Side-chain substitutions in a minibinder against a DNA primase

The target is DNA primase from Methylococcaceae, possibly a single domain of it: MADINNVLSRLDRVKRTGEGKWLAPCPAHNDKSPSLAIKEADNGNILIHCFAGCSVHEIVESINLTLADLMPDNPTFKKGSKPPKFNKYELFDRVLFESLILYLAIRQIFNNKPLSNEDLQRVKKAMEVIFDIKREVSR

The starting binder is: MKLSEIKLSKRARKYLEKLEKEYGKMNIVEYFLGLIIFYSKKYSYKDLIEFLDDLKNMLEAVEKEAKRKFQ

In silico complex, binder last:
């Protein structure tokens, strides 16, 4: 059963950064500063991303959870549903999540910790997503 | 970098000024997080457009500050 409180209770120094969004130090590597972004998606999935590059599998294992614990009890949803067009909440949530990725990267740079090539590629993706959304909504 | 040097919407600027009064002098990294938190509770299409504009300007300010610090 996906339960955001079950996940958050197993992490240290969790900071809420918005509705359904948190930061914490990643439990899968030895890091003092928050490098783990956590989001509770509208469909009940719990999304996590470690800026240091730990896999989701490594992260959940480190806190004695499984990948299934990040998903709703019934992973089969609206089969046959077409994706909604012009869903501003999905775009807004995407921009918020990508901006948290940028925040973590920027914080690391200003702490004199250079980004890995993998982190640089993730930042590039985040910027592209944000810029594409900005262009689309500004038409 | 001073908050006054960053182009921001009036609402976001007012929020960040309130935070700075409450928590003391903030740096560019803290301004960036504050901006994200401000918009995290907004839901309108107008808010999305405003957030994207503020985000672009904040990232430009981050770039300027990084050039000053790491030149």
């Amino acid at each position: 059963m996906a339960d955001i409180n079950n996940v958050l209770s197993r992490l240290d120094r969790v900071k809420r950064t918005g509705e359904g969004k948190w930061l914490a130090p990643c439990p899968a590597h030895n890091d003092k500063s928050p490098s783990l972004a956590i989001k509770e998606a509208d469909n009940g999935n719990i999304l996590i991303h470690c800026f240091a590059g730990c896999s989701v599998h490594e992260i959940v294992e480190s806190i004695n959870l499984t990948l299934a614990d990040l998903m709703p009890d019934n992973p089969t949803f609206k089969k046959g549903s077409k994706p909604p067009k012009f869903n501003k909440y999905e775009l807004f949530d995407r921009v918020l999540f990508e901006s948290l990725i940028l925040y973590l990267a920027i914080r690391q740079i200003f702490n004199n910790k250079p980004l890995s090539n993998e982190d640089l590629q993730r930042v590039k993706k985040a910027m592209e997503v944000i810029f594409d959304i900005k262009r689309e909504v500004s038409r | 970098m001073k908050l006054s040097e960053i182009k921001l919407s009036k609402r976001a600027r007012k929020y960040l000024e309130k935070l700075e009064k409450e928590y003391g002098k903030m740096n560019i990294v803290e301004y960036f997080l504050g901006l994200i938190i401000f918009y995290s509770k907004k839901y309108s299409y107008k808010d999305l457009i405003e957030f994207l504009d503020d985000l672009k300007n904040m990232l430009e300010a981050v770039e300027k500050e990084a050039k000053r610090k790491f030149q």

All structures and binding changes here are computational predictions, not measurements.

The first design is Y43->F + A66->K. Binder loop residue Y43 rests on target Y89, and A66, in helix 3, on target F110. Under these substitutions, predicted binding is essentially unaffected. F43 keeps the Y89 contact while K66 only grazes F110, suggesting that the tyrosine hydroxyl is dispensable. Neither is kept.

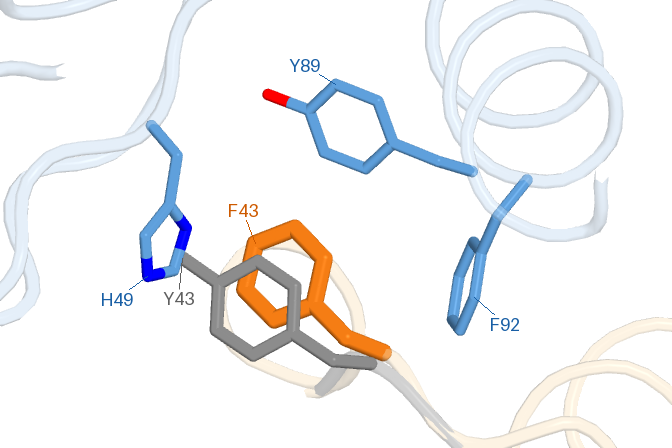
Y43->F near target H49, Y89 and F92, with the old side chain gray (overlaid on the new pose), the new one orange and target residues blue. These views use one predicted model apiece and draw its polar contacts as dashes; the text follows the consensus of the predictions, so the two can differ.

In F32->Y + L48->D, binder F32 of helix 2 starts against target L102, Y103 and I106, and L48 of helix 3 against target F92 and V95. The computed consequence is that binding worsens. Y32 retains its neighbors and adds a hydrogen bond to the target's S99 backbone, but D48 loses V95. Placing a carboxylate on a hydrophobic surface probably costs more than that bond returns.

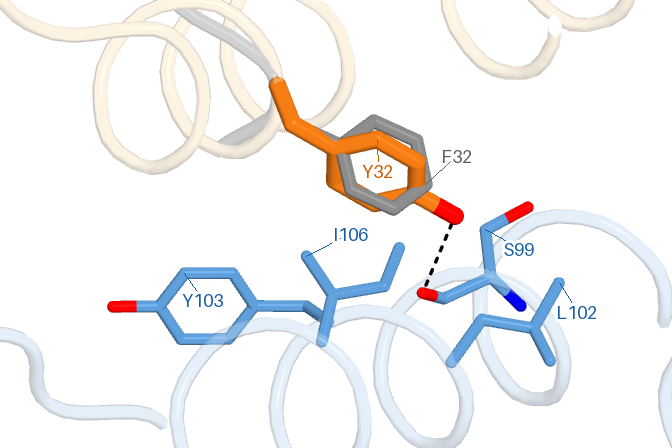
F32->Y among target S99, L102, Y103 and I106.

I37->E + Y43->H alters binder I37, a helix 2 residue without stable target contact, and Y43, which lies on target Y89. The prediction is a large improvement on the starting binder. H43 trades that packing for a hydrogen bond to target E19, while E37 has no persistent partner here. A polar loop contact may help, as may removing a hydrophobic side chain from outside the interface, but their effects cannot be separated. Both are carried forward.

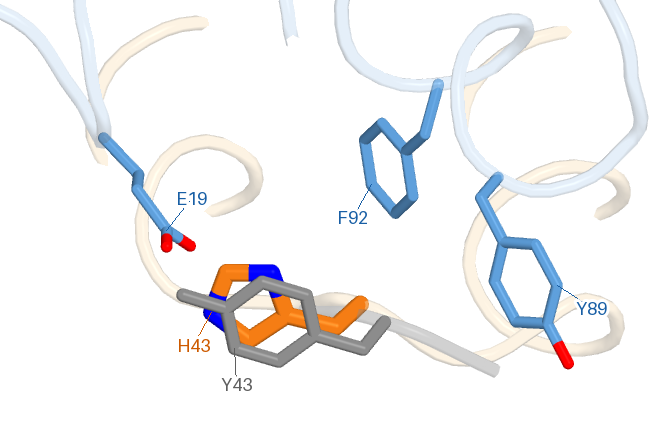
Y43->H with target E19, Y89 and F92.

K42->G + L48->F replaces binder loop residue K42, which leans on target F92, and L48, on target F92 and V95. The pair strongly disfavors modelled binding. F48 reaches further, adding target L91, I133 and V137, but G42 scarcely meets F92, and binder I49, L52 and L55 each give up some packing. Glycine may loosen the loop, or the ring may crowd its neighbors.

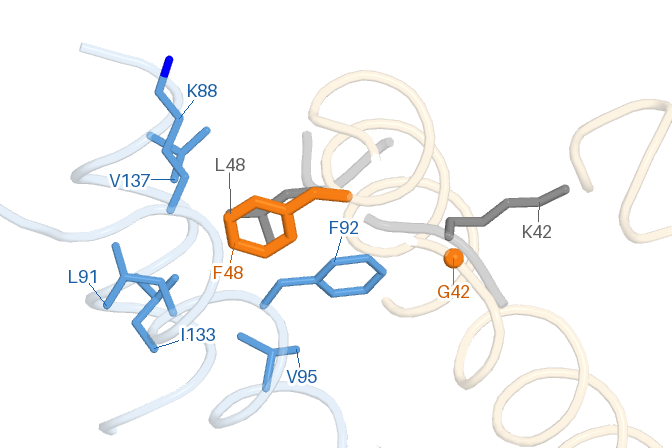
L48->F + K42->G with target K88, L91, F92, V95, I133 and V137.

L48->G + L52->A changes two helix 3 leucines: binder L48 covers target F92 and V95, and L52 meets target V95, I133 and K134. This binder is a much weaker predicted hit than the best design so far. G48 only brushes F92 and A52 retains just K134. The truncations probably leave a hollow over V95, and glycine also tends to destabilize helices.

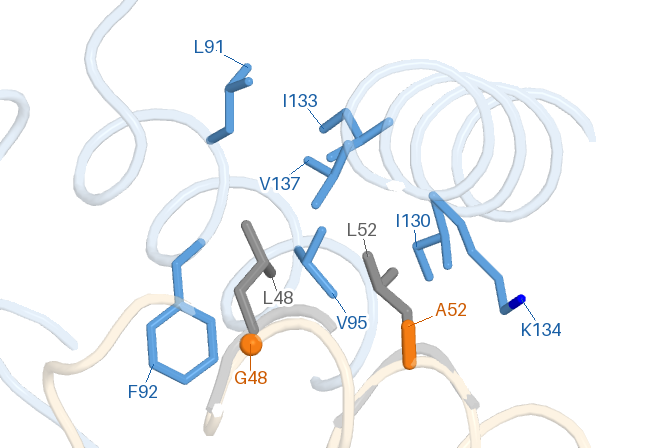
L48->G + L52->A facing target F92, V95, I133, K134 and V137.

F51->L + F70->W involves binder F51, set in helix 3 against target F92, V95 and L96, and F70, near the chain's end, against target I109. This form is expected to perform far worse than the best design so far. Both new residues keep the same partners, although binder K42 leaves F92. The contacts do little to explain so large a loss.

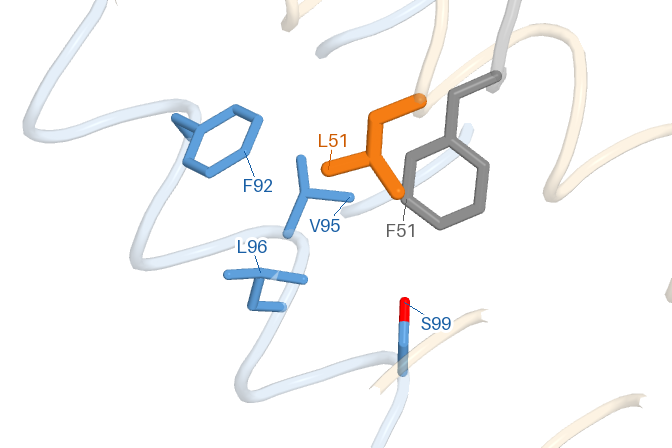
F51->L beside target F92, V95, L96 and S99.

L33->F + A66->V enlarges binder L33, in helix 2 against target Y103, and A66, against target F110. Under these substitutions, predicted binding is much worse. F33 adds target P34 and L100, and V66 stays on F110, yet binder I49, L52 and K56 lose contacts with target V137, I133 and F131, respectively. The added bulk may lever helix 3 out of position.

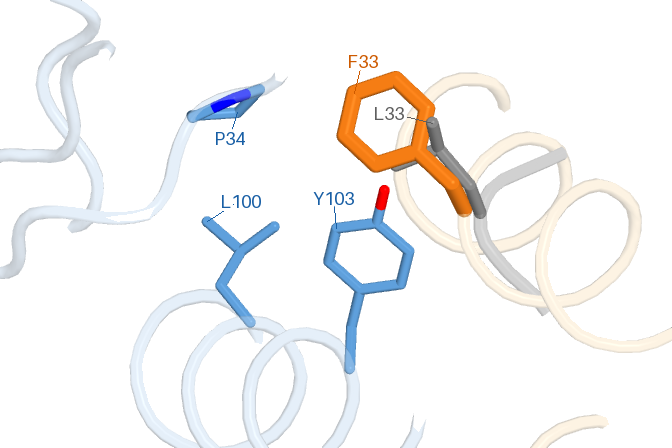
L33->F with target P34, L100 and Y103.

L52->Q + F70->S puts polar residues where binder L52 touches target V95, I133 and K134 and binder F70 touches target I109. Computed binding worsens sharply. Q52 keeps K134 and hydrogen-bonds to the target's I130 backbone but leaves V95 and I133, while S70 makes no lasting contact. The hydrogen bond seems a poor exchange for hydrophobic packing at both sites.

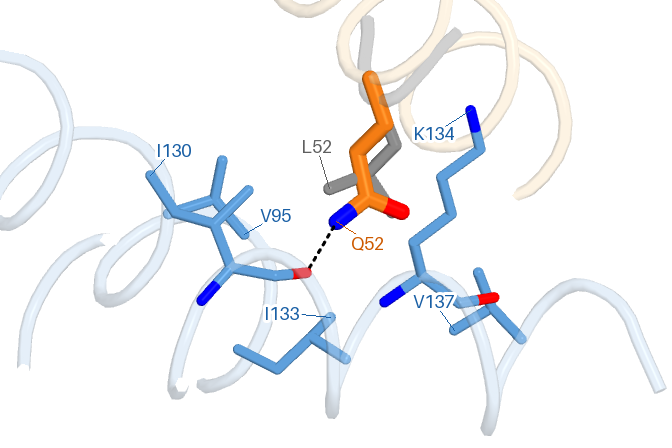
L52->Q near target V95, I130, I133, K134 and V137.

F32->S + L52->W shrinks binder F32, which spans target L102, Y103 and I106, and enlarges L52, which sits on target V95, I133 and K134. The model gives a large regression from the best design so far. S32 hardly reaches Y103, W52 holds only K134, and binder D53 loses its salt bridge to K134. Serine probably leaves a gap, while tryptophan appears not to fit the leucine's place.

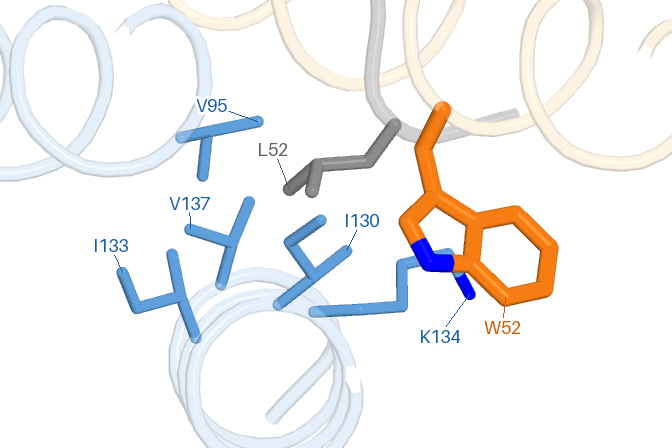
L52->W near target V95, I130, I133, K134 and V137.

I49->T + L55->R alters helix 3, where binder I49 contacts target V137 and L55 contacts target S99 and I130. The pair strongly disfavors predicted binding. The binder shifts on the target, neither new residue finds a stable partner, and the bridge from binder D53 to target K134 breaks. A long, charged arginine is plausibly hard to accommodate in this largely nonpolar site.

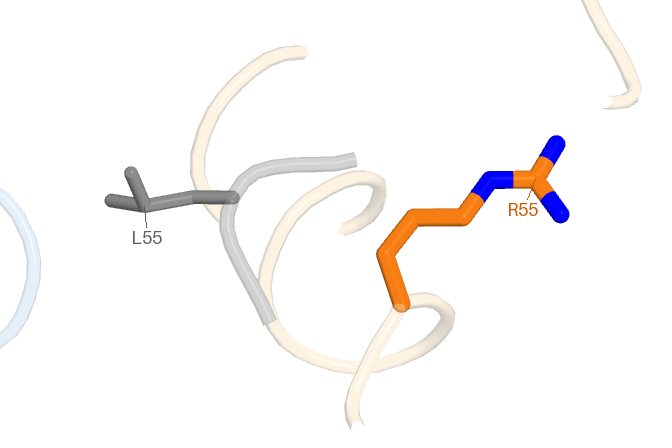
L55->R, with the old binder overlaid on the new pose and no target residue close enough to draw.

In S40->Y + D53->Y, binder S40 of helix 2 initially skims target T17, G18, E19 and L96, while D53 forms the salt bridge with target K134. The result is a far weaker predicted hit than the best design so far. No reliable pose emerges, so new contacts cannot be described. Crowding at position 40 and loss of the charge pair are both possible causes.

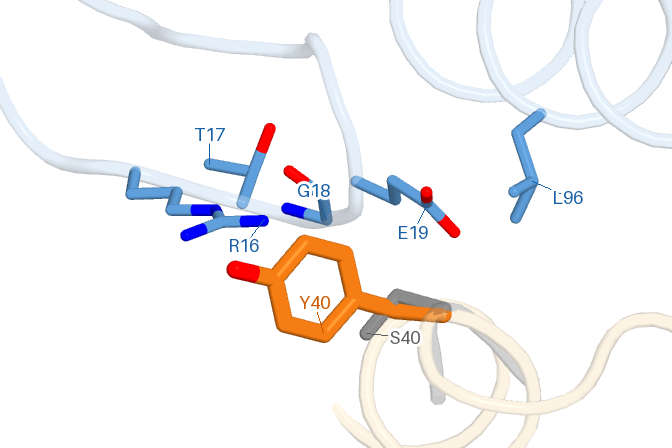
S40->Y, overlaid on the earlier design's pose, near target R16, T17, G18, E19 and L96.

S40->Y + D53->Q again replaces the binder serine beside target T17 and G18 and the aspartate paired with target K134. This form is computed to perform far worse than the best design so far. Y40 lies against T17 and G18, Q53 has no consistent partner, and binder I49, L52 and K56 lose packing. Since both designs combine tyrosine at 40 with loss of the acid, either could be responsible.

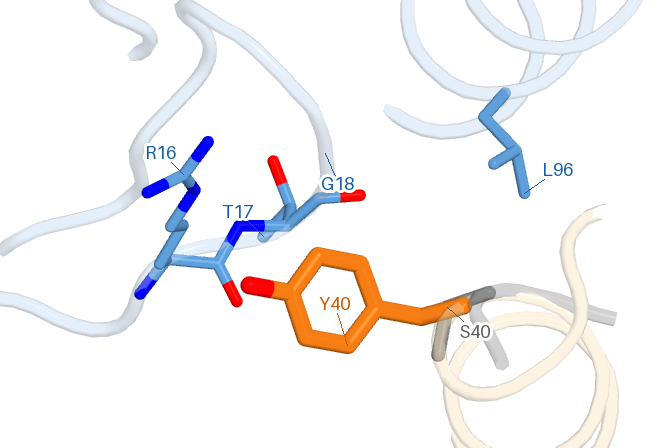
S40->Y with target R16, T17, G18 and L96.

S40->A + F70->E removes the hydroxyl from binder S40, lightly touching target T17, G18, E19 and L96, and the ring from binder F70, on target I109. Under these substitutions, predicted binding is worse. A40 still skims T17, G18 and L96, whereas E70 lets go of I109. That lost hydrophobic contact is a plausible cause, though the serine hydroxyl may also matter.

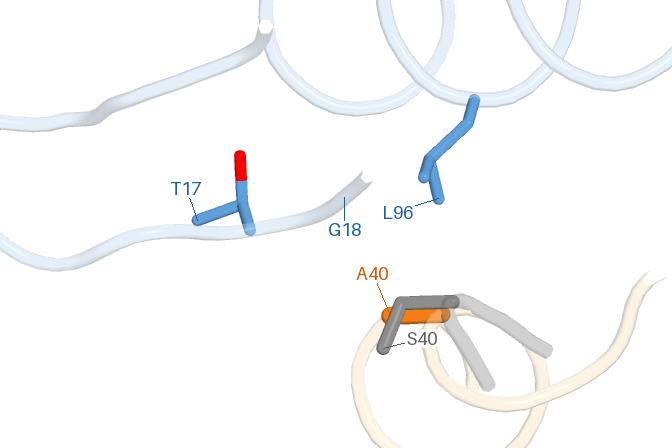
S40->A near target T17, G18 and L96.

I36->V + L52->F shortens binder I36, in helix 2 against target S99 and L100, and enlarges L52, against target V95, I133 and K134. Modelled binding worsens greatly. V36 loses S99. F52 adds target I130 and V137, but binder I49 leaves V137, L55 leaves S99 and the D53 salt bridge disappears. The ring may gain its contacts at its neighbors' expense.

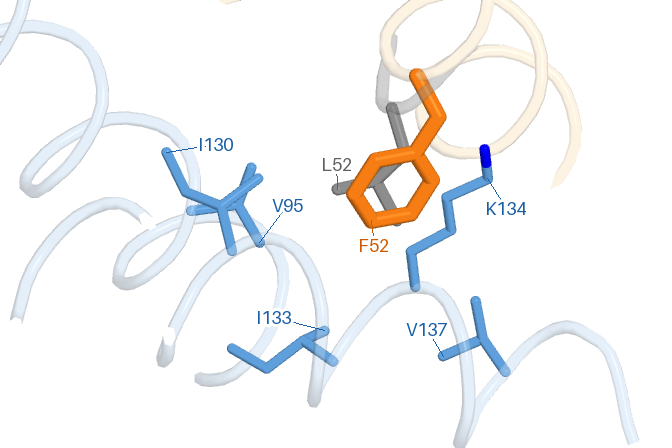
L52->F among target V95, I130, I133, K134 and V137.

L48->S + L55->F replaces binder L48, on target F92 and V95, and L55, on target S99 and I130. The prediction is a large regression from the best design so far. The model cannot place the binder with confidence, so any explanation is tentative: serine would strip hydrophobic cover from V95, and phenylalanine may be too bulky at 55.

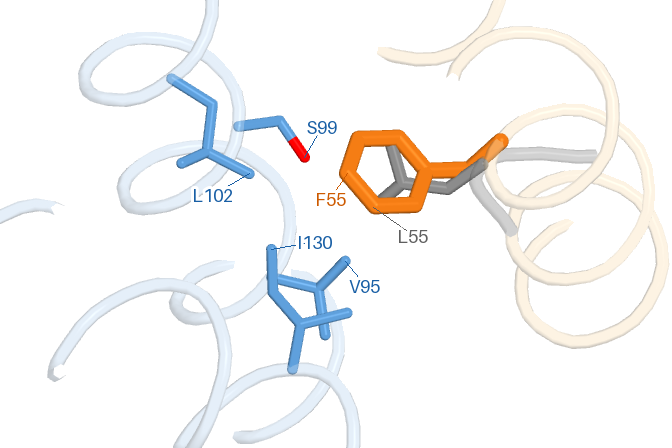
L55->F with target V95, S99, L102 and I130.

L48->F + K56->D changes binder L48, on target F92 and V95, and K56, which lies in helix 3 against target F131 and K134. The pair favors predicted binding and is kept. F48 adds target L91 and V137, and D56 takes over from binder D53 in the salt bridge with K134, although L52 loses target I133 and L55 loses target S99. Replacing a positive charge beside a target lysine with a negative one should help. Because L48->F fares poorly alongside K42->G, its value may depend on the accompanying substitution, and it cannot be credited alone.

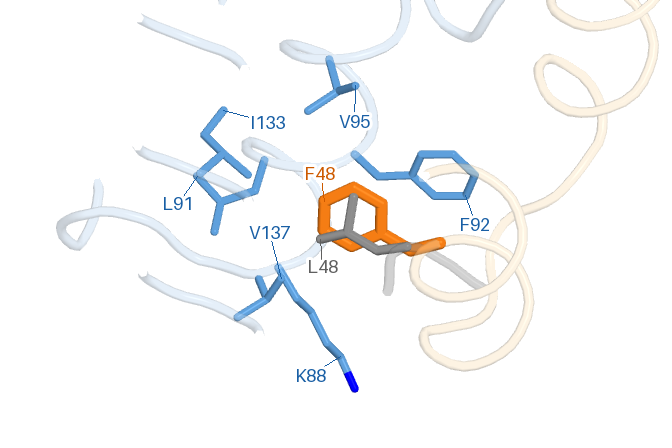
L48->F with target K88, L91, F92, V95, I133 and V137.

The best design overall carries I37->E + Y43->H + L48->F + K56->D and is predicted to bind far better than the starting binder, with a confidently modelled interface: MKLSEIKLSKRARKYLEKLEKEYGKMNIVEYFLGLIEFYSKKHSYKDFIEFLDDLDNMLEAVEKEAKRKFQ

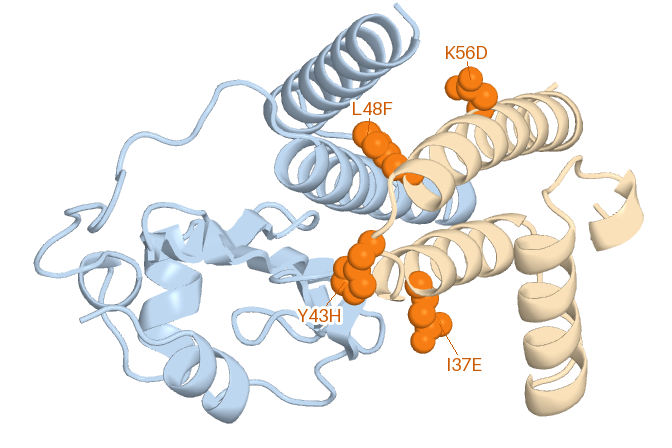
The final complex, with the target pale blue, the binder pale orange and the substituted side chains as orange spheres.

The predictions favor a closely fitted hydrophobic face on the target's helices, though the paired substitutions make each positional preference an inference. Binder F48 and F51 cover the patch around target F92 and V95, with K42 also on F92. Binder F32, L33 and I36 cover the stretch from target S99 to I106, while I28, V29, V62, A66 and K69 surround target F110 and binder F70 holds target I109. Medium aliphatic side chains appear to suit binder positions 49, 52 and 55, facing target V137, V95 and I130.

At the margins, the predictions favor polar partners: an acid near target K134, supplied by binder D56, and a small serine at 40. In the final model, binder S40 hydrogen-bonds to the target's T17 backbone and E37 forms a salt bridge with target K15, whereas the bond from H43 to target E19 is no longer evident. The predictions argue against small or charged residues in the hydrophobic center, against rings at binder positions 40, 52 and 55, and against gaining contacts at one position while loosening the rest of the interface.